The target was a glutathione peroxidase from Bacteroidota, a member of an enzyme family that reduces peroxides. Its binding site was a patch of surface loops, against which sat a minibinder of 69 residues.

Target sequence: MKRLTIIVMAFFMLSFQTGSKSIYDFTVKDINGQDFHFSSLKGKRFMIVNVASKCHYTPQYKDLEALYQKYKNTGFEIVAFPANNFLWQEPGSNEEIKEFCTSNFHVSFKMMSKISVKGKNQAPIYAWLTQSEQNGKMSSKVKWNFQKYLIDENGNLVAYFSPSTSPNAAAITHWIETGELKLK

Starting binder sequence: ELKAEIVDPEPLDDDFESLLAKLRDLKTGEIYKVRLTRADYEKLEGMNYEEMVRYLERKQKEQEAADNQ

Here is the predicted structure of the unmutated complex.
Amino acid sequence: MKRLTIIVMAFFMLSFQTGSKSIYDFTVKDINGQDFHFSSLKGKRFMIVNVASKCHYTPQYKDLEALYQKYKNTGFEIVAFPANNFLWQEPGSNEEIKEFCTSNFHVSFKMMSKISVKGKNQAPIYAWLTQSEQNGKMSSKVKWNFQKYLIDENGNLVAYFSPSTSPNAAAITHWIETGELKLK
Amino acid sequence: ELKAEIVDPEPLDDDFESLLAKLRDLKTGEIYKVRLTRADYEKLEGMNYEEMVRYLERKQKEQEAADNQ
């Protein structure tokens, strides 16, 4: 009986449990508390953005909705995560956030349940977005509310844009249309 | 017990190395401004709301005292 073989099999099983994830392996809760599988976005270009209701950049919801309306028929999606990580600018419940977005901005793109986007309680999807060893492309820090991450139709992280960058920036709209990122 | 609330902070640069936090006095409605660096608001990350307000109140008083020198 080969005792070394048993030890090797145990190490293999542990390695499988800690292996890297595709973005399509994530499941999160949408703002209604239902499961949202990122695998449903296979073949689509999409933007992930962290949002807040009481931020200087909260008016960007209008630009996000306009961007979504312009490109939704191409398969483009926006996935927004409310987060209360930046000076208590998103303290509300998911129900209050949903009502705010609908009433003030008529948001029709995908809203998720509130998460943490940084710190020790950072949600796993934001760990993936911010750590190059997970996403295979780049490291970043979420600097404030309304930071944008672009994911291509193959699930690759392409770029991120600072909170101050408009969702309708030429680099973003060009990429949505062509799949090519041209940094101005 | 809190005498102020955090309102609508604003960035002072595009890299968020500094920002202007604001406190509203709950009794008077007056707005007090507090200048923060990245180091300041990184300290706030682990705090609850009451701790944040108290930190900002202390920081405001320190800045007010320095400004009056």

The target's loops presented the nonpolar Leu87, Trp88 and Trp144, the polar His56 and Gln89, and the positively charged Lys118 and Lys143. All structures and outcomes here were predicted by computer, and none was measured in a laboratory. Each mutant was built on and compared with the reference, meaning the best design up to that point.

The first mutant, E45Q, altered a glutamate in the binder's first helix that formed a salt bridge with target Lys118 and a hydrogen bond to the backbone of target Gly119. It ranked lower, and no reliable binding pose emerged. Glutamine is about the size of glutamate but neutral, so the negative charge probably mattered.

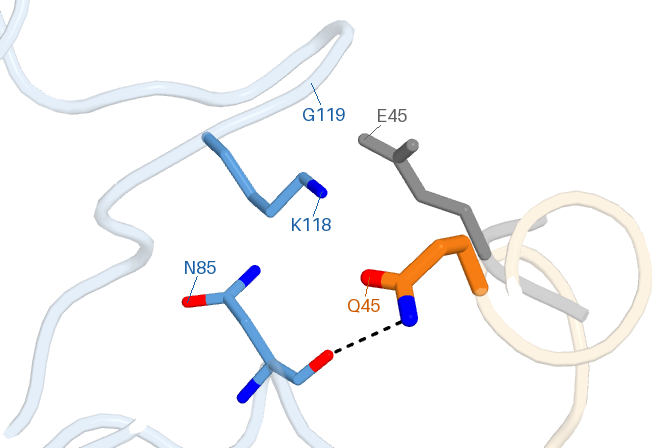
E45Q is shown with the old side chain in gray, the new one in orange, and target Asn85, Lys118 and Gly119 in blue. The close-ups each come from a single predicted structure, whose polar contacts are dashed; the description keeps to bonds found in a majority of the models.

F16L replaced a binder loop phenylalanine that rested against target Tyr57, Trp144 and Pro163. The calculation disfavored it and left the pose uncertain. Leucine is also hydrophobic, but it may have fitted this patch less well than a broad, flat ring.

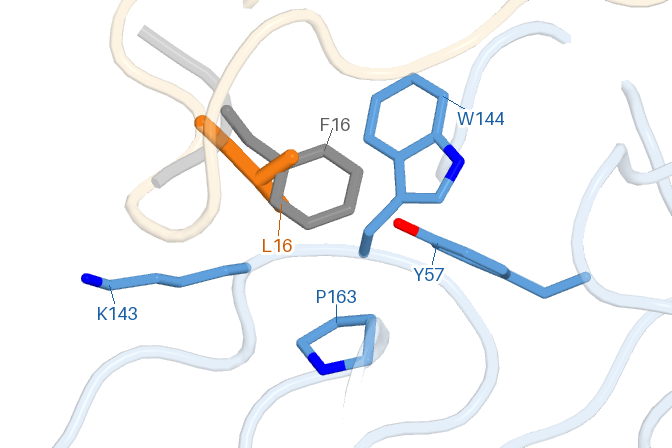
F16L is shown near target Tyr57, Trp144 and Pro163.

F16G removed the same side chain from that patch altogether. This mutant ranked lower and could not be placed with confidence. Glycine offers almost no packing surface and probably loosened the loop as well.

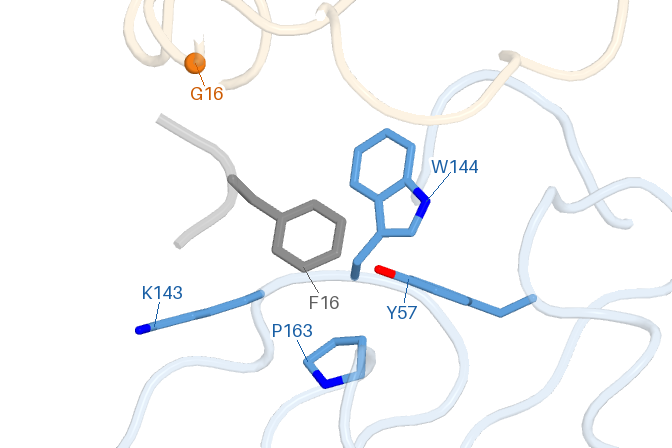
F16G is overlaid on the reference pose, beside target Tyr57, Trp144 and Pro163.

E45D shortened the acidic side chain that reached target Lys118 and Gly119. The calculation favored this mutant, which became the reference. Asp45 kept the salt bridge without the backbone hydrogen bond. Elsewhere, binder Asp8 gained packing against target Cys55 and His56 and a hydrogen bond to the His56 backbone, while binder Pro11 drew away from target Tyr57. Taken with E45Q, this suggested that charge mattered more than reach, and that the shorter acid let the binder settle differently.

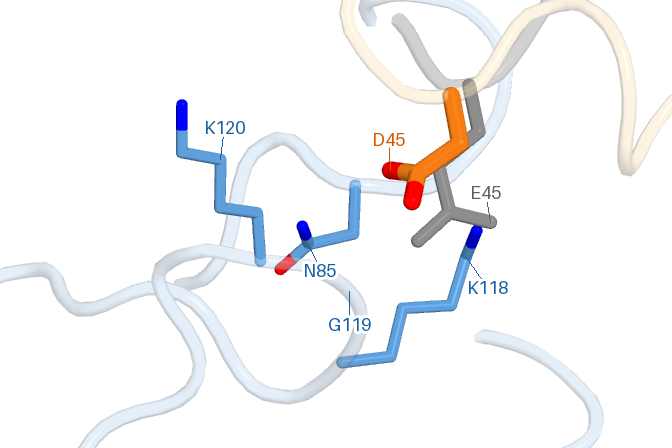
E45D is shown with target Asn85, Lys118, Gly119 and Lys120.

The next mutant combined D8Y, F16V and L19K. Asp8, in the binder's first strand, had contacted target Cys55, His56 and Gln89. Phe16 had covered its aromatic patch, and Leu19, in the second strand, had lain against target Trp144. The combination ranked far lower, with no dependable pose. A charge in place of Leu19 may have been costly to bury, but the changes were not separated.

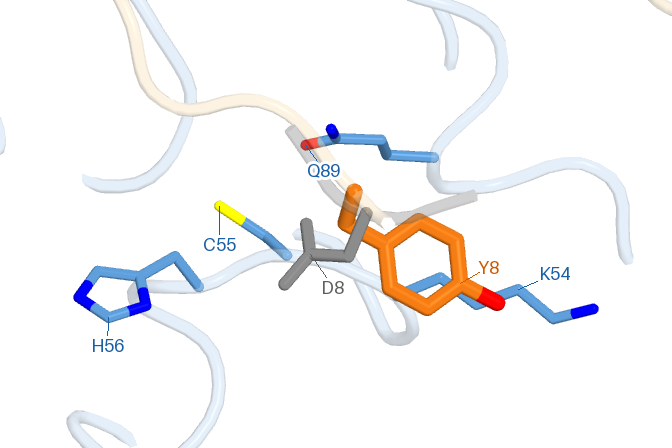
D8Y is shown near target Cys55, His56 and Gln89.

D8S, P9M, D45E and M52L came together. Besides Asp8 and the salt-bridging Asp45, they altered binder Pro9, which touched target Leu87, Gln89 and Trp144, and Met52 of the second helix, which touched target Trp88. The mutant was disfavored, and its placement was unclear. Undoing the helpful E45D plausibly contributed, although the other changes could have too.

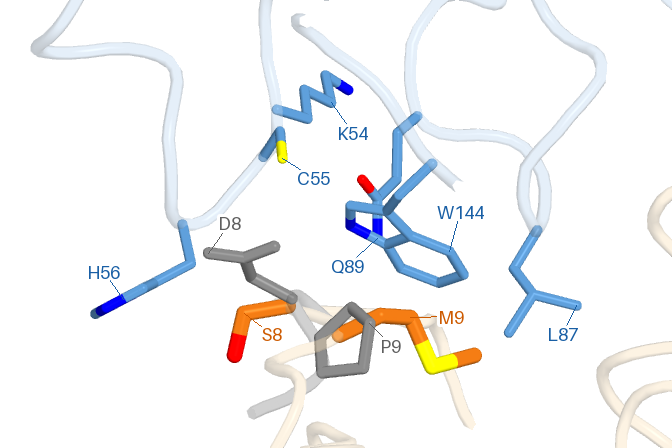
P9M and D8S are shown with target Cys55, His56, Leu87, Gln89 and Trp144.

E10G, L19G and K33Y fell in the binder's first, second and third strands. Of the old residues, only Leu19 had a steady target partner, Trp144. The calculation strongly disfavored the mutant and gave no trustworthy pose. Glycines tend to destabilize strands, so the fold may have suffered along with the packing.

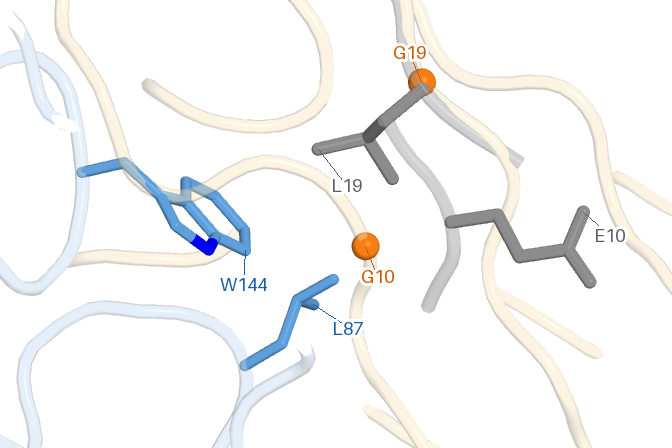
L19G and E10G are overlaid on the reference pose, near target Leu87 and Trp144.

L56Q changed a leucine in the binder's second helix that only grazed target Leu87. It ranked far lower, and the pose was unresolved. So slight a contact did not explain the drop. Leu56 may instead have supported the binder's hydrophobic core, where a polar amide would fit poorly.

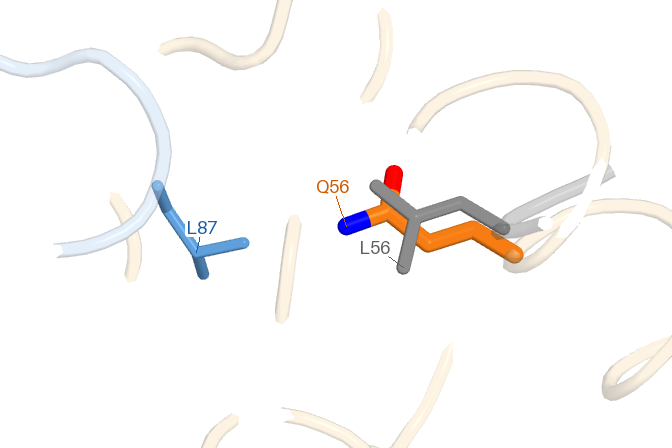
L56Q is overlaid on the reference pose, next to target Leu87.

Another mutant joined L19P with A39E and D45E, the latter two in the first helix. Leu19 had met target Trp144 and Asp45 had paired with target Lys118, whereas Ala39 had no lasting target contact. The result ranked far below the reference, without a credible pose. Proline lacks the backbone amide hydrogen used in strand pairing, making L19P a plausible but unproven cause.

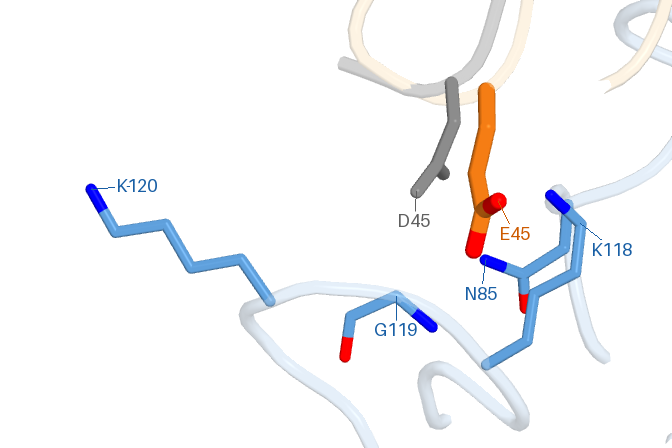
D45E is overlaid on the reference pose, by target Asn85, Lys118 and Gly119.

P11V, F16M and A21M altered Phe16, on its aromatic patch, and two binder strand residues. Pro11 had brushed target His56 and Tyr57, and Ala21 had brushed target Leu87. This set was strongly disfavored, and no clear pose was found. Loss of the ring, loss of proline's rigidity and crowding at position 21 were all possible reasons.

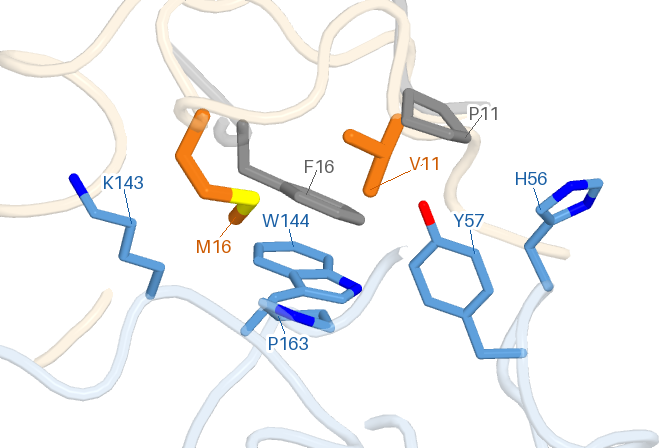
F16M and P11V are overlaid on the reference pose, with target His56, Tyr57, Trp144 and Pro163.

D8Y and F16V were then combined with P9V. Binder Asp8 had contacted target Cys55, His56 and Gln89; Pro9 had touched target Leu87, Gln89 and Trp144; and Phe16 had covered target Tyr57, Trp144 and Pro163. The mutant ranked far higher and became the reference.

The binder shifted on the target. Tyr8 lay against target His56 and Val16 against target Trp144, while Val9 touched target Leu87 and hydrogen-bonded through its backbone to target Gln89. Binder Glu10 gained packing and a hydrogen bond with His56, and binder Pro11 reached Trp144. The new arrangement apparently made a ring at position 16 unnecessary. D8Y and F16V had ranked far lower alongside L19K, so adding Val9, keeping Leu19, or both seemed to make the difference.

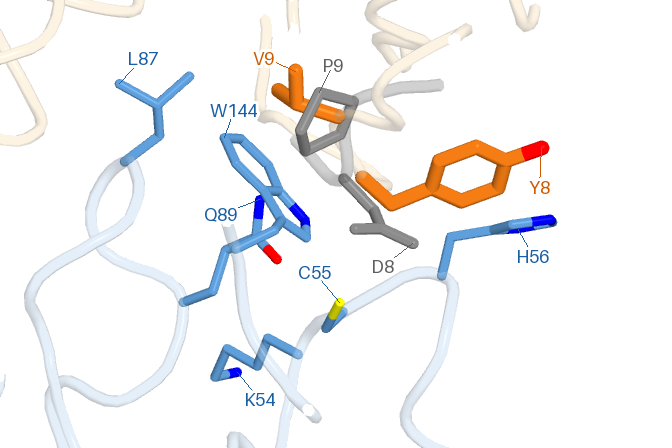
D8Y and P9V are shown with target His56, Leu87, Gln89 and Trp144.

D14F replaced a binder loop aspartate that hydrogen-bonded to target Ser162 and Ser164. The calculation strongly disfavored it. Phe14 packed against target Lys143, Ser162 and Pro163, but the hydrogen bonds were gone, and binder Leu44 lost contact with target Leu87. Nonpolar bulk seemed a poor substitute for a group that could accept bonds from the serines.

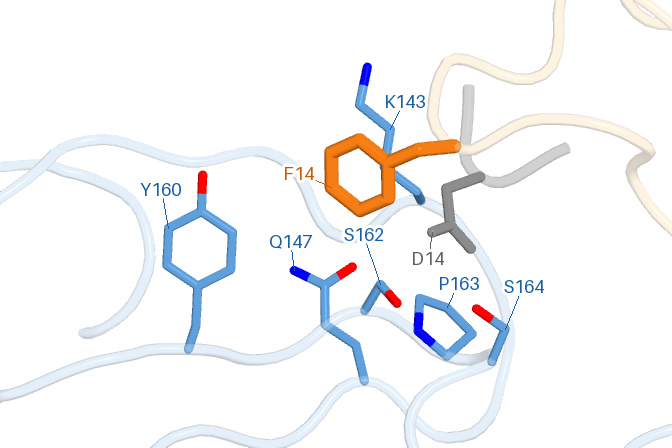
D14F is shown among target Lys143, Ser162, Pro163 and Ser164.

In the mutant carrying D14E, L44F and Y49R, that aspartate changed along with binder helix residues Leu44 and Tyr49, which had touched target Leu87 and Trp88 respectively. It ranked far lower and had no reliable pose. The longer acid may have overshot the serines, or the added bulk and charge may have disturbed the helices' packing.

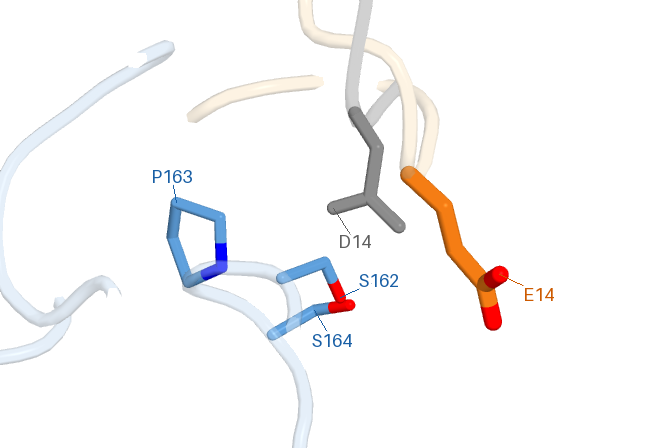
D14E is shown beside target Ser162, Pro163 and Ser164.

Y8L, D14G, L19F and L44A changed the binder's contacts with, in order, target His56, the serine pair, Trp144 and Leu87. The mutant was strongly disfavored, and its position on the target remained uncertain. Trimming Asp14 and Leu44 probably removed useful interactions, though no single change could be blamed.

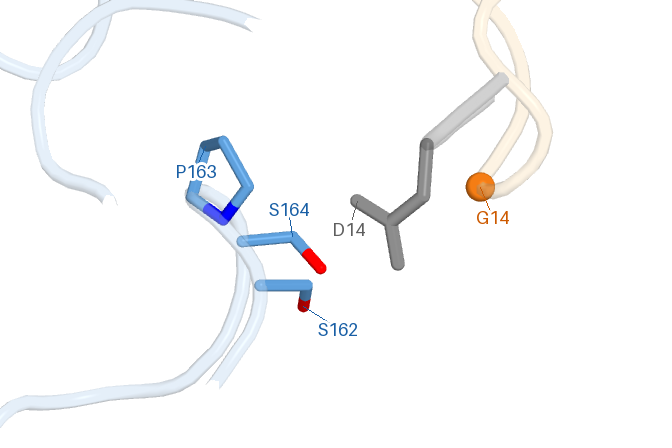
D14G is overlaid on the reference pose, near target Ser162, Pro163 and Ser164.

E10A trimmed the first-strand glutamate that packed against and hydrogen-bonded to target His56. The mutant ranked about level with the reference and was not carried forward. Ala10 still touched His56, although the hydrogen bond and binder Tyr8's contact with that histidine disappeared. Those interactions apparently offered little net benefit.

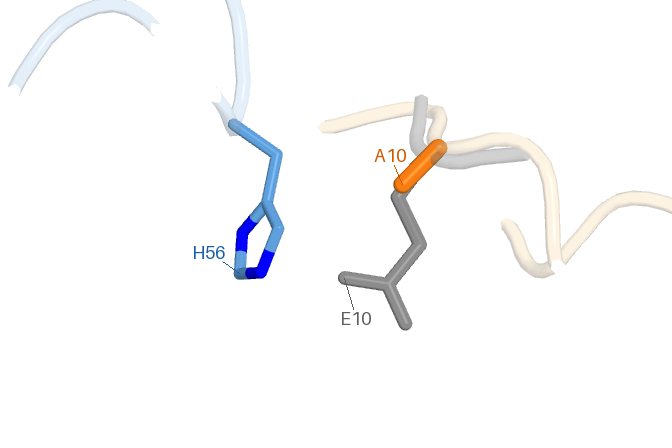
E10A is shown next to target His56.

P11R, D15N and L19M were tried as a set. Binder Pro11 and Leu19 had both rested on target Trp144, and loop residue Asp15 had formed a salt bridge with target Lys143. The ranking fell far below the reference, with no convincing pose. Neutralizing the acid while adding arginine near a lysine could have been unfavorable, as could disturbing the packing on Trp144.

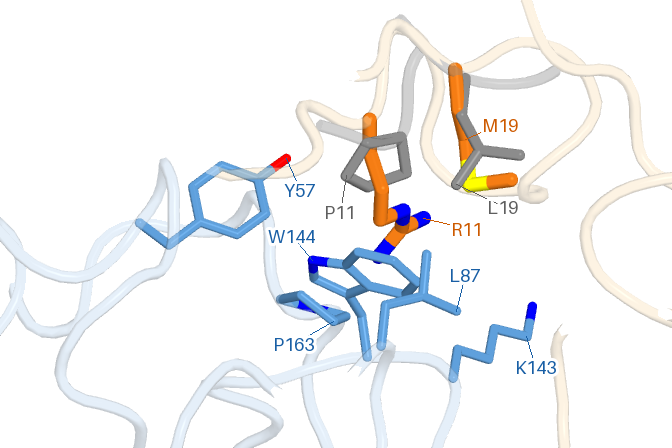
P11R and L19M are shown with target Leu87, Lys143 and Trp144.

E10A was also combined with D15E, I31E and Y49P. Binder Glu10 had contacted target His56, Asp15 had paired with target Lys143, and Tyr49 had leaned on target Trp88, while Ile31 in the third strand had no steady target partner. The calculation favored this mutant, making it the reference. Ala10 touched His56, Glu15 kept the salt bridge, Pro49 packed against Trp88, and Glu31 stayed off the interface. Binder Tyr8 and Leu44 lost their contacts with target His56 and Leu87. Since E10A alone had been neutral, the gain probably involved the other changes, but the contacts did not explain it.

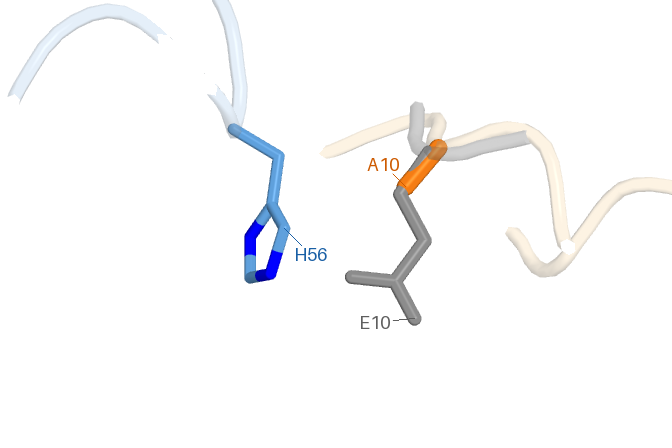
The E10A change of this mutant is shown with target His56.

That mutant was the best design overall, ranking far higher than the start with a confidently predicted interface. It carried D8Y, P9V, E10A, D15E, F16V, I31E, E45D and Y49P.

Final binder sequence: ELKAEIVYVAPLDDEVESLLAKLRDLKTGEEYKVRLTRADYEKLDGMNPEEMVRYLERKQKEQEAADNQ

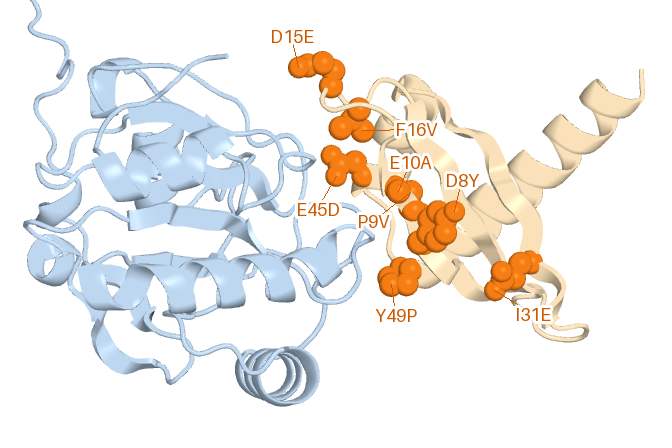
The final complex is shown with the target in pale blue, the binder in pale orange, and side chains that differ from the start as orange spheres.

Against this target, the predictions favored a nonpolar center bordered by acids. Binder Pro11, Val16, Leu19 and Tyr41 covered target Trp144, while binder Val9, Tyr41 and Met52 covered target Leu87. Target Trp88 met binder Pro49 and hydrogen-bonded to the backbone of binder Met47. Along the first strand, the Val9 backbone bonded to target Gln89, and alanine at position 10 sufficed against target His56. At the border, the favored binder residues were Asp14 for target Ser162 and Ser164, an acid at position 15 for target Lys143, and the short Asp45 for target Lys118.

The predictions disfavored neutralizing binder position 45, putting an aromatic ring at 14, or making Leu56 polar. Every mutant that replaced Leu19 ranked far lower, although each carried other changes too. A smaller side chain at position 16 was favored only together with first-strand changes and a shifted pose, so that position was best judged along with the rest of the interface.